# Mutations in a nanobody designed against an S1 RNA binding domain-containing protein

The target was an S1 RNA binding domain-containing protein from Actinomycetes, possibly just one domain of it.

Target sequence: MDEYAWPAGPEVPEPEAVRRSWAETVVALPVGSHVGGEVIGRQRFGVFIRVEGISNAVALAEITAMPRGMELPPLGAHVEGTVIDHAHHNHQVKIRLPV

Starting nanobody: EVQLVESGGGVVQPGGSLRLSCAASGFTISDNSMHWVRQAPGKGPEWVSSILDKGGLTLYADSVKGRFTISRDNSKNTLYLQMNSLRPEDTALYYCARTPGYYDGRVDDLDGLDYSSQGTLVTVSS

Modelled complex:
């Protein structure tokens, strides 16, 4: 099993900046849209992703939004997926990783 | 209005048990992945356990596996954490959350843990 870690370090967007940009993030990433990015955090429930191409946006891919039997992507991996929801309470995009 | 209200914390001796509750209003817990997260004094948040929205799959941190049990009662819209064989290192503020925040310690800067601003304190004293 690969390392589990909360997002940490200079590449992780500041929470306040993510919050301030949230309205723009929601407009830019509607449900059904494509998103790519880098895994910046990895937990048993899923991976946190720094969204590429959109400043100050973070996504979460929960393990139930991955193909059955897929291993959690490692820290630093590039992933691509589809937006399935917006977590307005903590300003994170929820995504599904493809088969 | 979305609210999560934790209760059931307290002071207990090592080896003891507590059951935490998280009463939700303003949303349906079975439609969401729900999590327990704890924060010990001076440390960042630590994920403890999850119950995922589809199928009710449960997941545990290695540090609590075999001792803690997450569950939910959908008729009461309430999430639970049964904590057995408690150790001093389990001392922390426990809170429940829908999708956990990604950040590592700036909780006060986010208009409150909409899912909880207070949590429930568990103290295991040796």
């Amino acid at each position: 099993m690969d390392e589990y870690a909360w997002p940490a370090g200079p590449e992780v967007p500041e929470p306040e900046a993510v919050r301030r940009s949230w309205a723009e993030t929601v407009v830019a990433l509607p449900v059904g849209s494509h998103v790519g990015g880098e895994v910046i955090g990895r937990q048993r429930f899923g991976v946190f992703i720094r969204v590429e191409g959109i400043s100050n946006a973070v996504a979460l891919a929960e393990i139930t939004a991955m193909p059955r039997g897929m291993e959690l992507p490692p820290l630093g991996a590039h992933v691509e997926g589809t937006v399935i929801d917006h977590a307005h309470h903590n300003h994170q995009v929820k995504i599904r990783l493809p088969v | 209005e979305v609210q999560l209200v934790e209760s059931g914390g307290g002071v207990v001796q090592p080896g003891g048990s507590l059951r935490l509750s998280c009463a939700a209003s303003g949303f349906t817990i079975s439609d969401n992945s729900m999590h327990w997260v704890r924060q010990a004094p001076g440390k960042g948040p630590e994920w403890v356990s999850s119950i995922l929205d589809k199928g009710g799959l449960t997941l545990y941190a290695d540090s609590v596996k075999g001792r803690f049990t997450i569950s939910r009662d959908n008729s009461k819209n309430t999430l639970y954490l049964q904590m057995n064989s408690l150790r001093p290192e389990d001392t922390a503020l426990y809170y429940c959350a829908r999708t956990p925040g990604y950040y590592d310690g700036r909780v006060d800067d986010l208009d409150g843990l909409d899912y909880s601003s207070q949590g429930t304190l568990v103290t295991v004293s040796s």

Every structure and outcome here reflects a computed view of the interface, not a laboratory measurement.

## S33F and Y102D

The first mutant combined S33F in CDR1 with Y102D in CDR3, and predicted binding was greatly reduced. Binder S33 had hydrogen-bonded to target E62. Binder Y102 had nestled among target P7, V12, P13, P15, V18, F48, V58 and Q92, hydrogen-bonding to the P13 backbone. The mutant could not be placed reliably. A charge would probably suit that largely nonpolar pocket poorly, but the pair could not show which mutation was responsible. The starting design was retained.

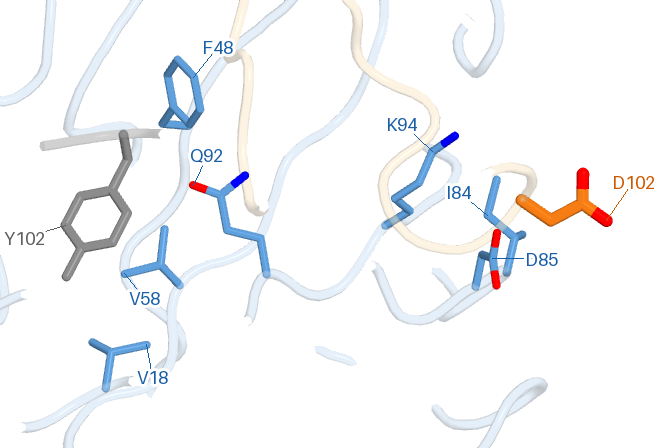
Y102D laid onto the earlier pose near target V18, F48, V58 and Q92, with the old side chain gray, the new one orange and target residues blue. Throughout, dashed lines are the polar contacts of just the one model drawn; the text goes by what most predictions agree on, which may be fewer bonds.

## L52M and D104G

Together, L52M in CDR2 and D104G in CDR3 greatly improved predicted binding. Binder L52 had rested against target T64, whereas the longer, more flexible methionine also reached target F45 and E62. Binder D104 had only grazed target P7, and glycine made no consistent contact. Either broader packing or a more accommodating loop could have helped, and neither mutation was tested alone. Both were carried forward.

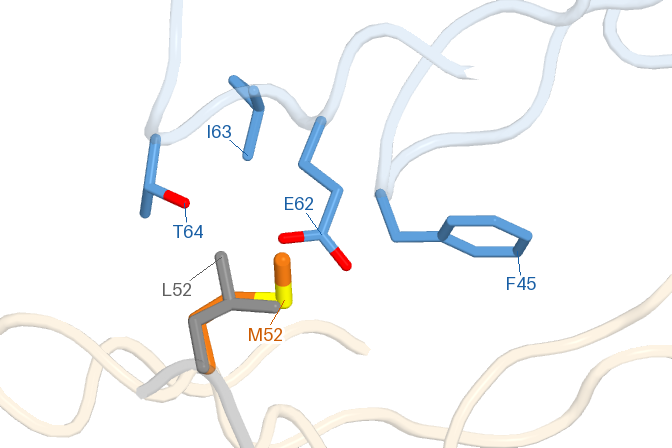
L52M with target F45, E62, I63 and T64.

## N32Y

Predicted binding fell sharply with N32Y in CDR1. The asparagine had no lasting contact with the target, yet with tyrosine there was no dependable pose. The contacts did not explain this, though the larger ring may have disturbed the loop. Asparagine stayed.

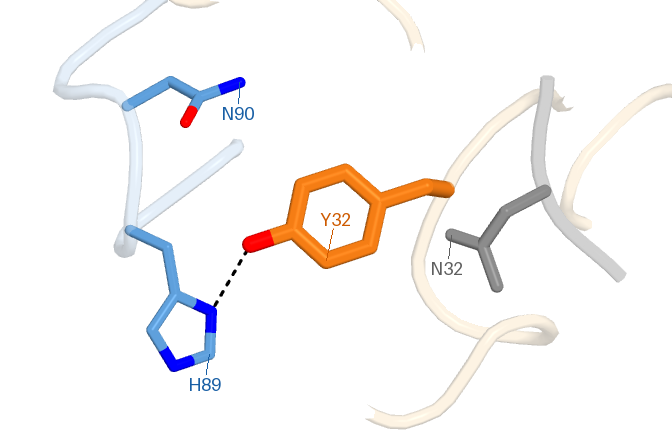
N32Y with target H89 and N90.

## D114R

D114R, near the end of CDR3, improved predicted binding. The aspartate had lain against target H89, while the arginine found no regular partner. Elsewhere, binder L113 now packed against target H89, binder W47 met target W6, and binder P100 gained a backbone hydrogen bond to target N90. The benefit therefore seemed indirect, perhaps a better seating of the loop. This became the best design so far.

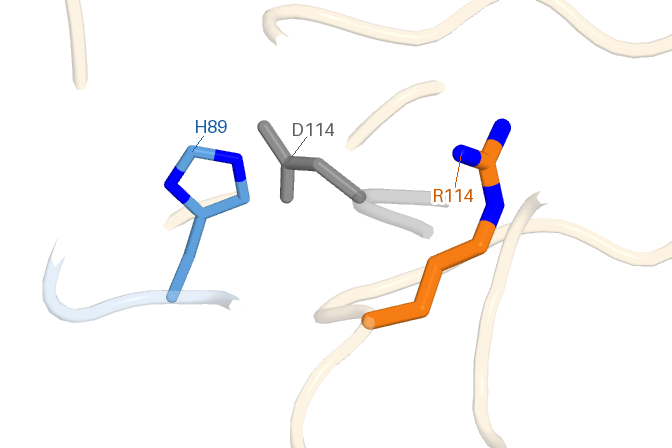
D114R with target H89.

## S33Y

With S33Y, predicted binding was much reduced. Tyrosine exchanged the serine's hydrogen bond to target E62 for packing against target F45, E62 and T64, but the nanobody shifted and binder L113 left target H89. Accommodating the tyrosine apparently cost more than its packing returned, and it was dropped.

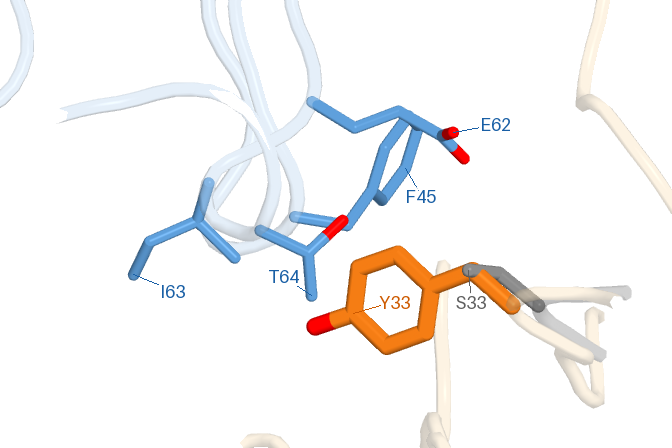
S33Y with target F45, E62, I63 and T64.

## S33F

On its own, S33F improved predicted binding. Phenylalanine also gave up the serine's hydrogen bond, and it packed against target F45, E62, I63 and T64. Binder H35 now hydrogen-bonded to target E62, and binder T99 reached target A87. In return, binder W47 lost target W6, and binder M52 lost target F45 and E62.

Since tyrosine differs only by a hydroxyl, the site seemed to welcome the ring but not that extra polar tip. The result also pointed to Y102D as the likely trouble in the first mutant. S33F joined the best design so far.

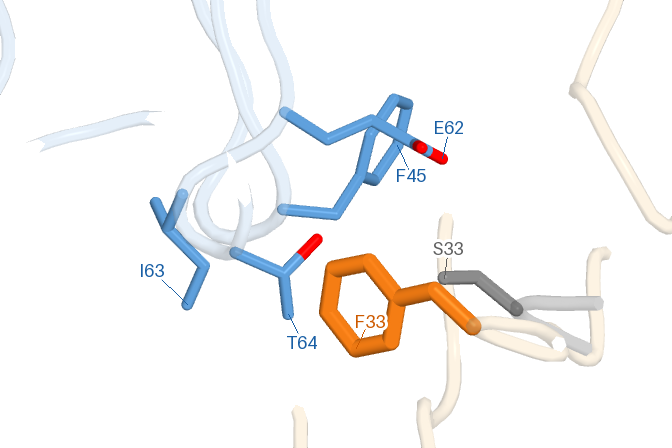
S33F with target F45, E62, I63 and T64.

## G104H

G104H strongly reduced predicted binding. Where glycine had made no stable contact, histidine merely brushed target E14 and P15. Binder T99 replaced binder H35 as a hydrogen-bond partner of target E62 and lost its packing against target A87, while binder L57 came off target I63. A bulky residue here may have reshaped CDR3 for little return, and glycine was kept.

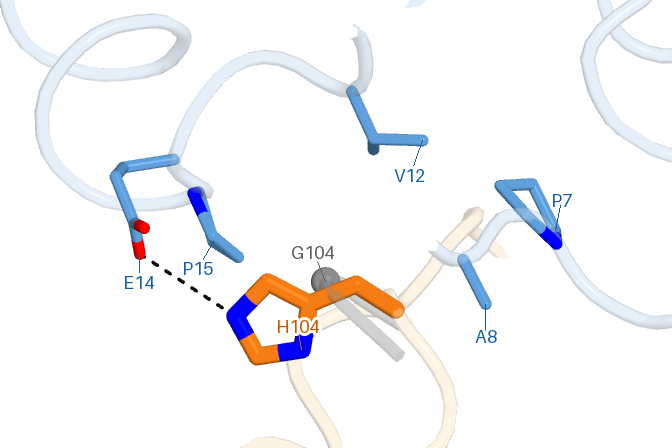
G104H with target P7, A8, V12, E14 and P15.

## L59V

L59V, on the flank of CDR2, brought a large reduction in predicted binding. Leucine had only skimmed target R44, F45 and I63, but the valine mutant had no trustworthy placement. Such light contacts hardly accounted for the loss, although a shorter, beta-branched side chain might have supported its neighbors less well. Leucine remained.

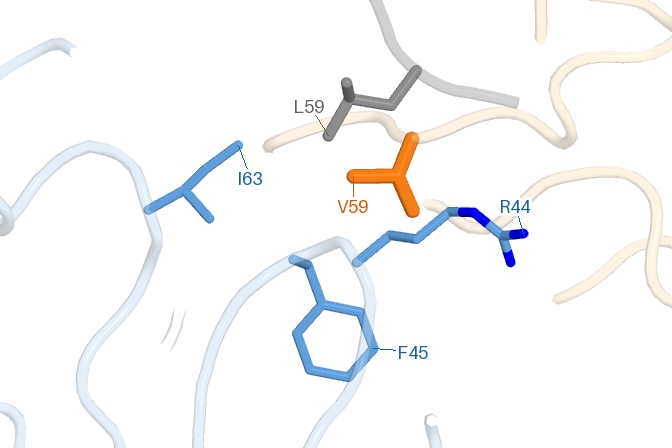
L59V with target R44, F45 and I63.

## G101A

Predicted binding was reduced by G101A in CDR3. Alanine made the same glancing contacts as glycine, with target W6, F48, N90 and Q92, so these offered no explanation. The loop may have needed glycine's small size or backbone freedom. The mutation was set aside.

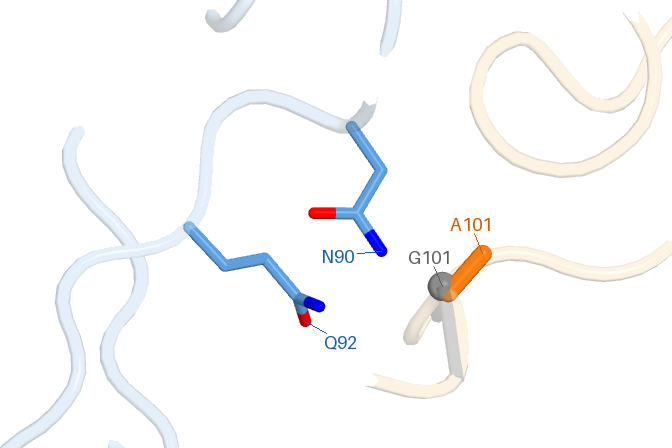
G101A with target N90 and Q92.

## R106N and D111Q

Pairing R106N with D111Q in CDR3 left predicted binding greatly reduced. Neither residue at binder position 106 engaged the target consistently, and glutamine lost the faint contact between binder D111 and target R19. Farther away, binder H35, L57 and Y60 lost interactions with target E62, I63 and R44, respectively. Removing the charges may have altered how the loop sat, but the two effects could not be separated. Neither mutation was kept.

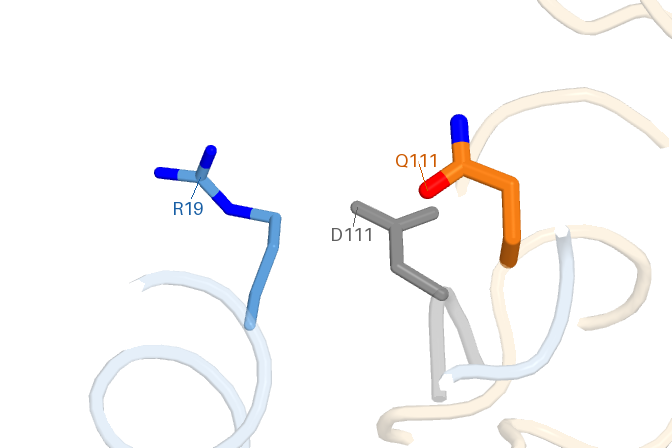
D111Q with target R19.

## F33D

The F33D mutant showed a steep drop in predicted binding. The ring's packing against target F45, E62, I63 and T64 gave way to a carboxylate close to that of E62, a probable repulsion. Hydrogen bonds from binder H35 and Y60 disappeared, as did packing by binder T99. New contacts from binder L59 to target F45 and binder R98 to target H89 evidently did not compensate, and phenylalanine stayed.

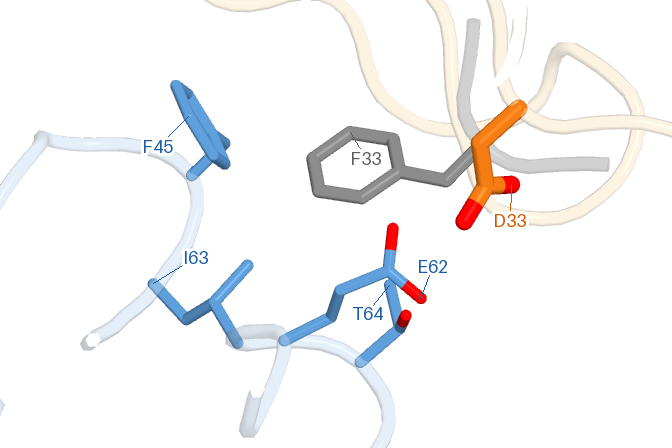
F33D with target F45, E62, I63 and T64.

## P100A and G101Y

P100A and G101Y together reduced predicted binding severely. Alanine kept the proline's contact with target F45 and its backbone hydrogen bond to target Q92, but no longer reached target W6. Tyrosine replaced the glycine's light contacts with packing against target N90. Binder P45 and L57 also stopped packing against target W6 and I63, respectively. Lost proline rigidity, added bulk or both may have been responsible, and the pair was discarded.

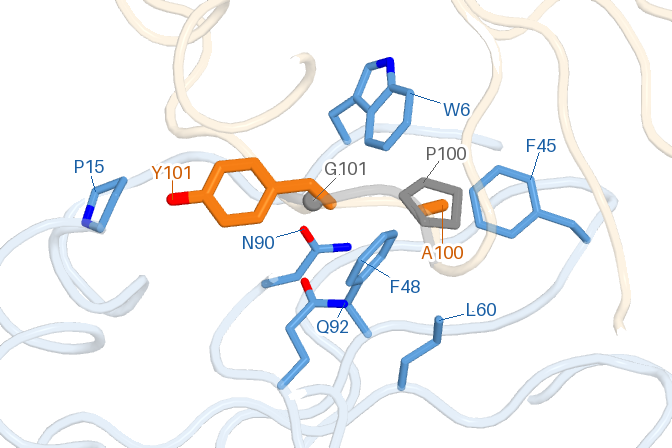
P100A and G101Y with target W6, F45, F48, N90 and Q92.

## R98D

At the base of CDR3, R98D greatly reduced predicted binding. Like arginine, aspartate hydrogen-bonded to target H89, and it even added packing there. However, the hydrogen bonds from binder H35 to target E62 and from the binder P100 backbone to target Q92 were lost. Arginine, which was retained, may have mattered more for organizing the loop than for its own contact.

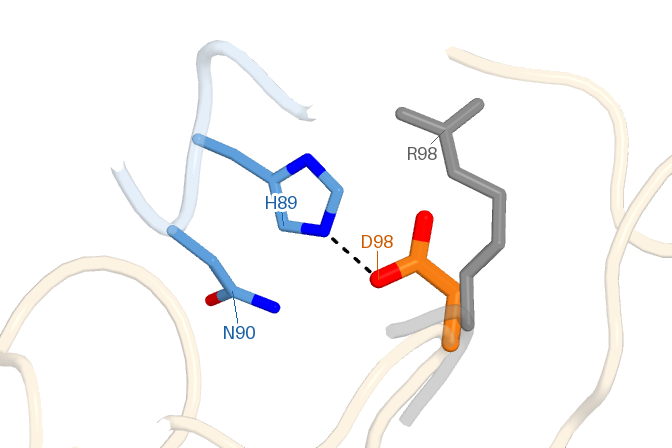
R98D with target H89 and N90.

## N32Y alongside F33 and R114

N32Y was tried again, now in a binder carrying F33 and R114, and predicted binding was far below that of the best design so far. As before, replacing an asparagine that had no persistent target contact left no reliable pose. The repeat suggested a problem within the nanobody's own loop, and the mutant was dropped.

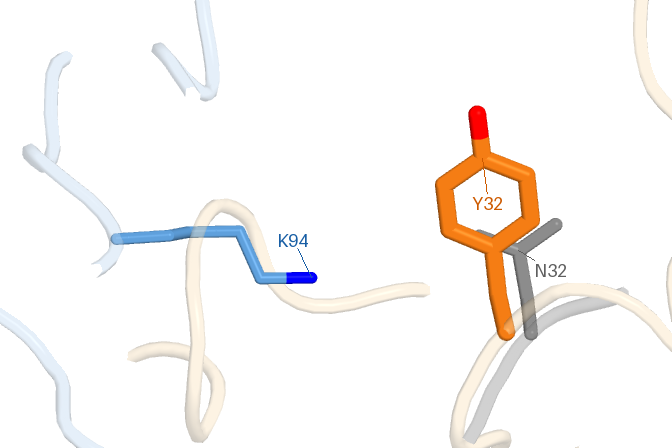
N32Y laid onto the earlier pose, with target K94.

## G101P

A large reduction in predicted binding followed G101P. Proline, like glycine and alanine, only grazed target W6, F48, N90 and Q92, so the contacts were again uninformative. Proline restricts the backbone more than alanine does, and its heavier penalty was consistent with a loop conformation best suited to glycine, which stayed.

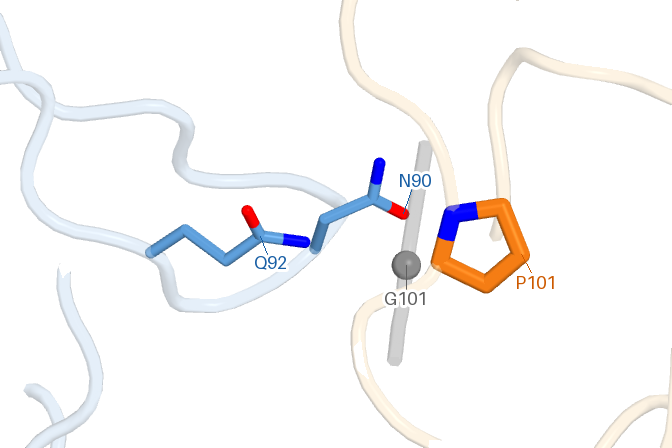
G101P with target N90 and Q92.

## F33I

F33I sharply reduced predicted binding. Isoleucine still touched target E62 and T64 but missed target F45 and I63. Binder M52 replaced binder L57 against target I63, while binder H35 lost its bond to target E62 and binder Y115 left target H89. Hydrophobicity alone seemed insufficient without the reach and flat face of phenylalanine, which was kept.

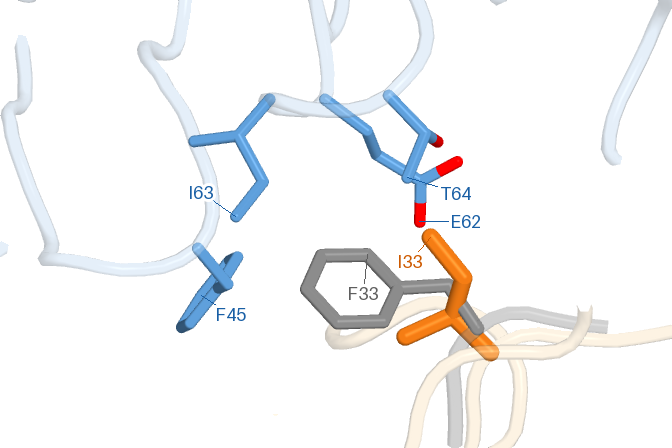
F33I with target F45, E62, I63 and T64.

## Y102N

Predicted binding was greatly reduced with Y102N. Tyrosine had packed among target P7, V12, P15, V18, F48 and V58 and hydrogen-bonded to the target P13 backbone. Of these, asparagine retained only V58, adding a hydrogen bond to target Q92. Binder L59 gained packing against target F45, but binder H35 lost its bond to target E62. The small amide probably left much of the pocket empty, and it was not adopted.

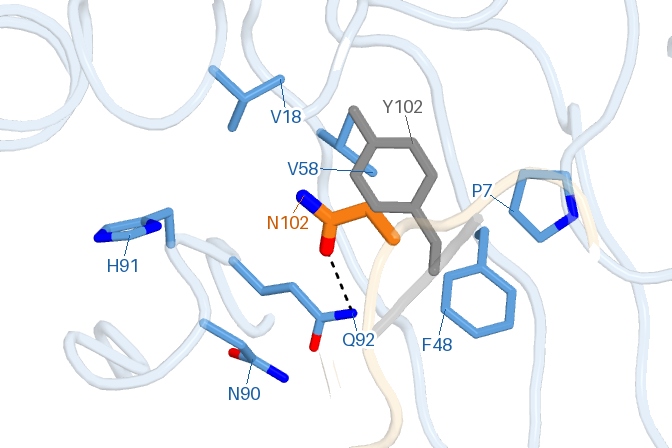
Y102N with target P7, V18, F48, V58 and Q92.

## Y102D

Y102D alone caused a large fall in predicted binding and was not kept. Without the tyrosine's packing and its hydrogen bond to target P13, no credible pose emerged. This mutation was thus enough to reproduce the first mutant's behavior, presumably because aspartate was too short to fill the pocket and costly to bury there.

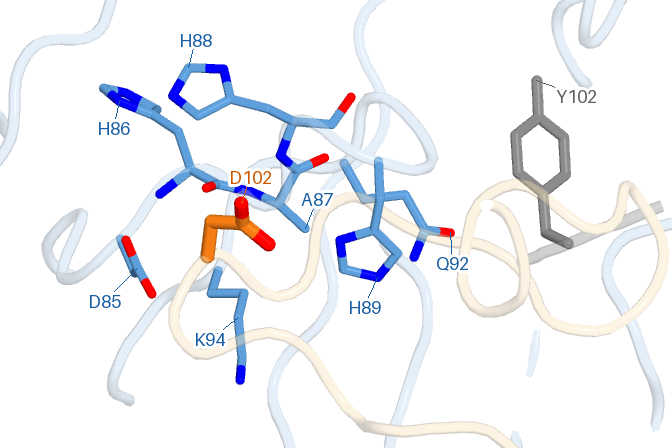
Y102D laid onto the earlier pose, with target D85, H89, Q92 and K94.

## The design with S33F, L52M, D104G and D114R

The best design overall carried these four mutations. Its predicted binding was greatly improved over the start, and its interface was modelled with confidence.

Final sequence: EVQLVESGGGVVQPGGSLRLSCAASGFTISDNFMHWVRQAPGKGPEWVSSIMDKGGLTLYADSVKGRFTISRDNSKNTLYLQMNSLRPEDTALYYCARTPGYYGGRVDDLDGLRYSSQGTLVTVSS

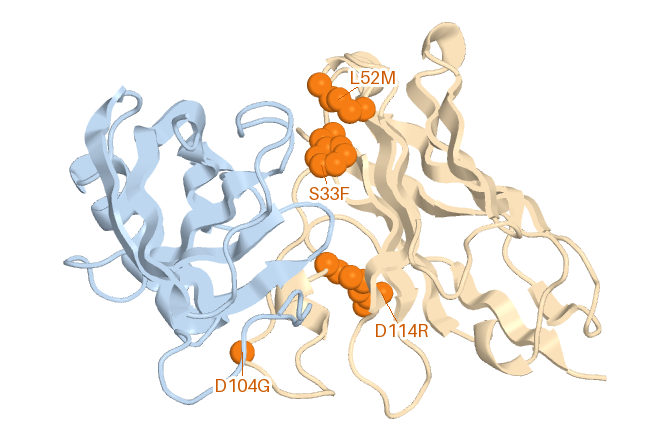
The whole final complex, with the target pale blue, the binder pale orange and the side chains that differ from the start as orange spheres.

## What the predictions favored against this target

The predictions favored two aromatic anchors. Binder Y102 filled the nonpolar pocket lined by target P7, V12, P15, V18, F48 and V58, where neither asparagine nor aspartate could substitute. Binder F33 covered target F45, E62, I63 and T64, outperforming serine, tyrosine, isoleucine and aspartate.

Around them, binder H35, W47 and P100 gathered on target F45, binder H35 hydrogen-bonded to target E62, and binder D62 formed a salt bridge with target R44, though none of these binder residues was mutated alone. Methionine at binder position 52 and glycine at 104 were favored as a pair. The predictions also preferred glycine at 101, arginine over aspartate at 98 and 114, and leucine over valine at 59.

The binder changes to avoid were an acid beside target E62, a small polar residue at 102, tyrosine at 32, added bulk at 101 or 104, and neutralizing R106 and D111 together. Several of these positions scarcely met the target, so a lack of contacts did not make a residue safe to change.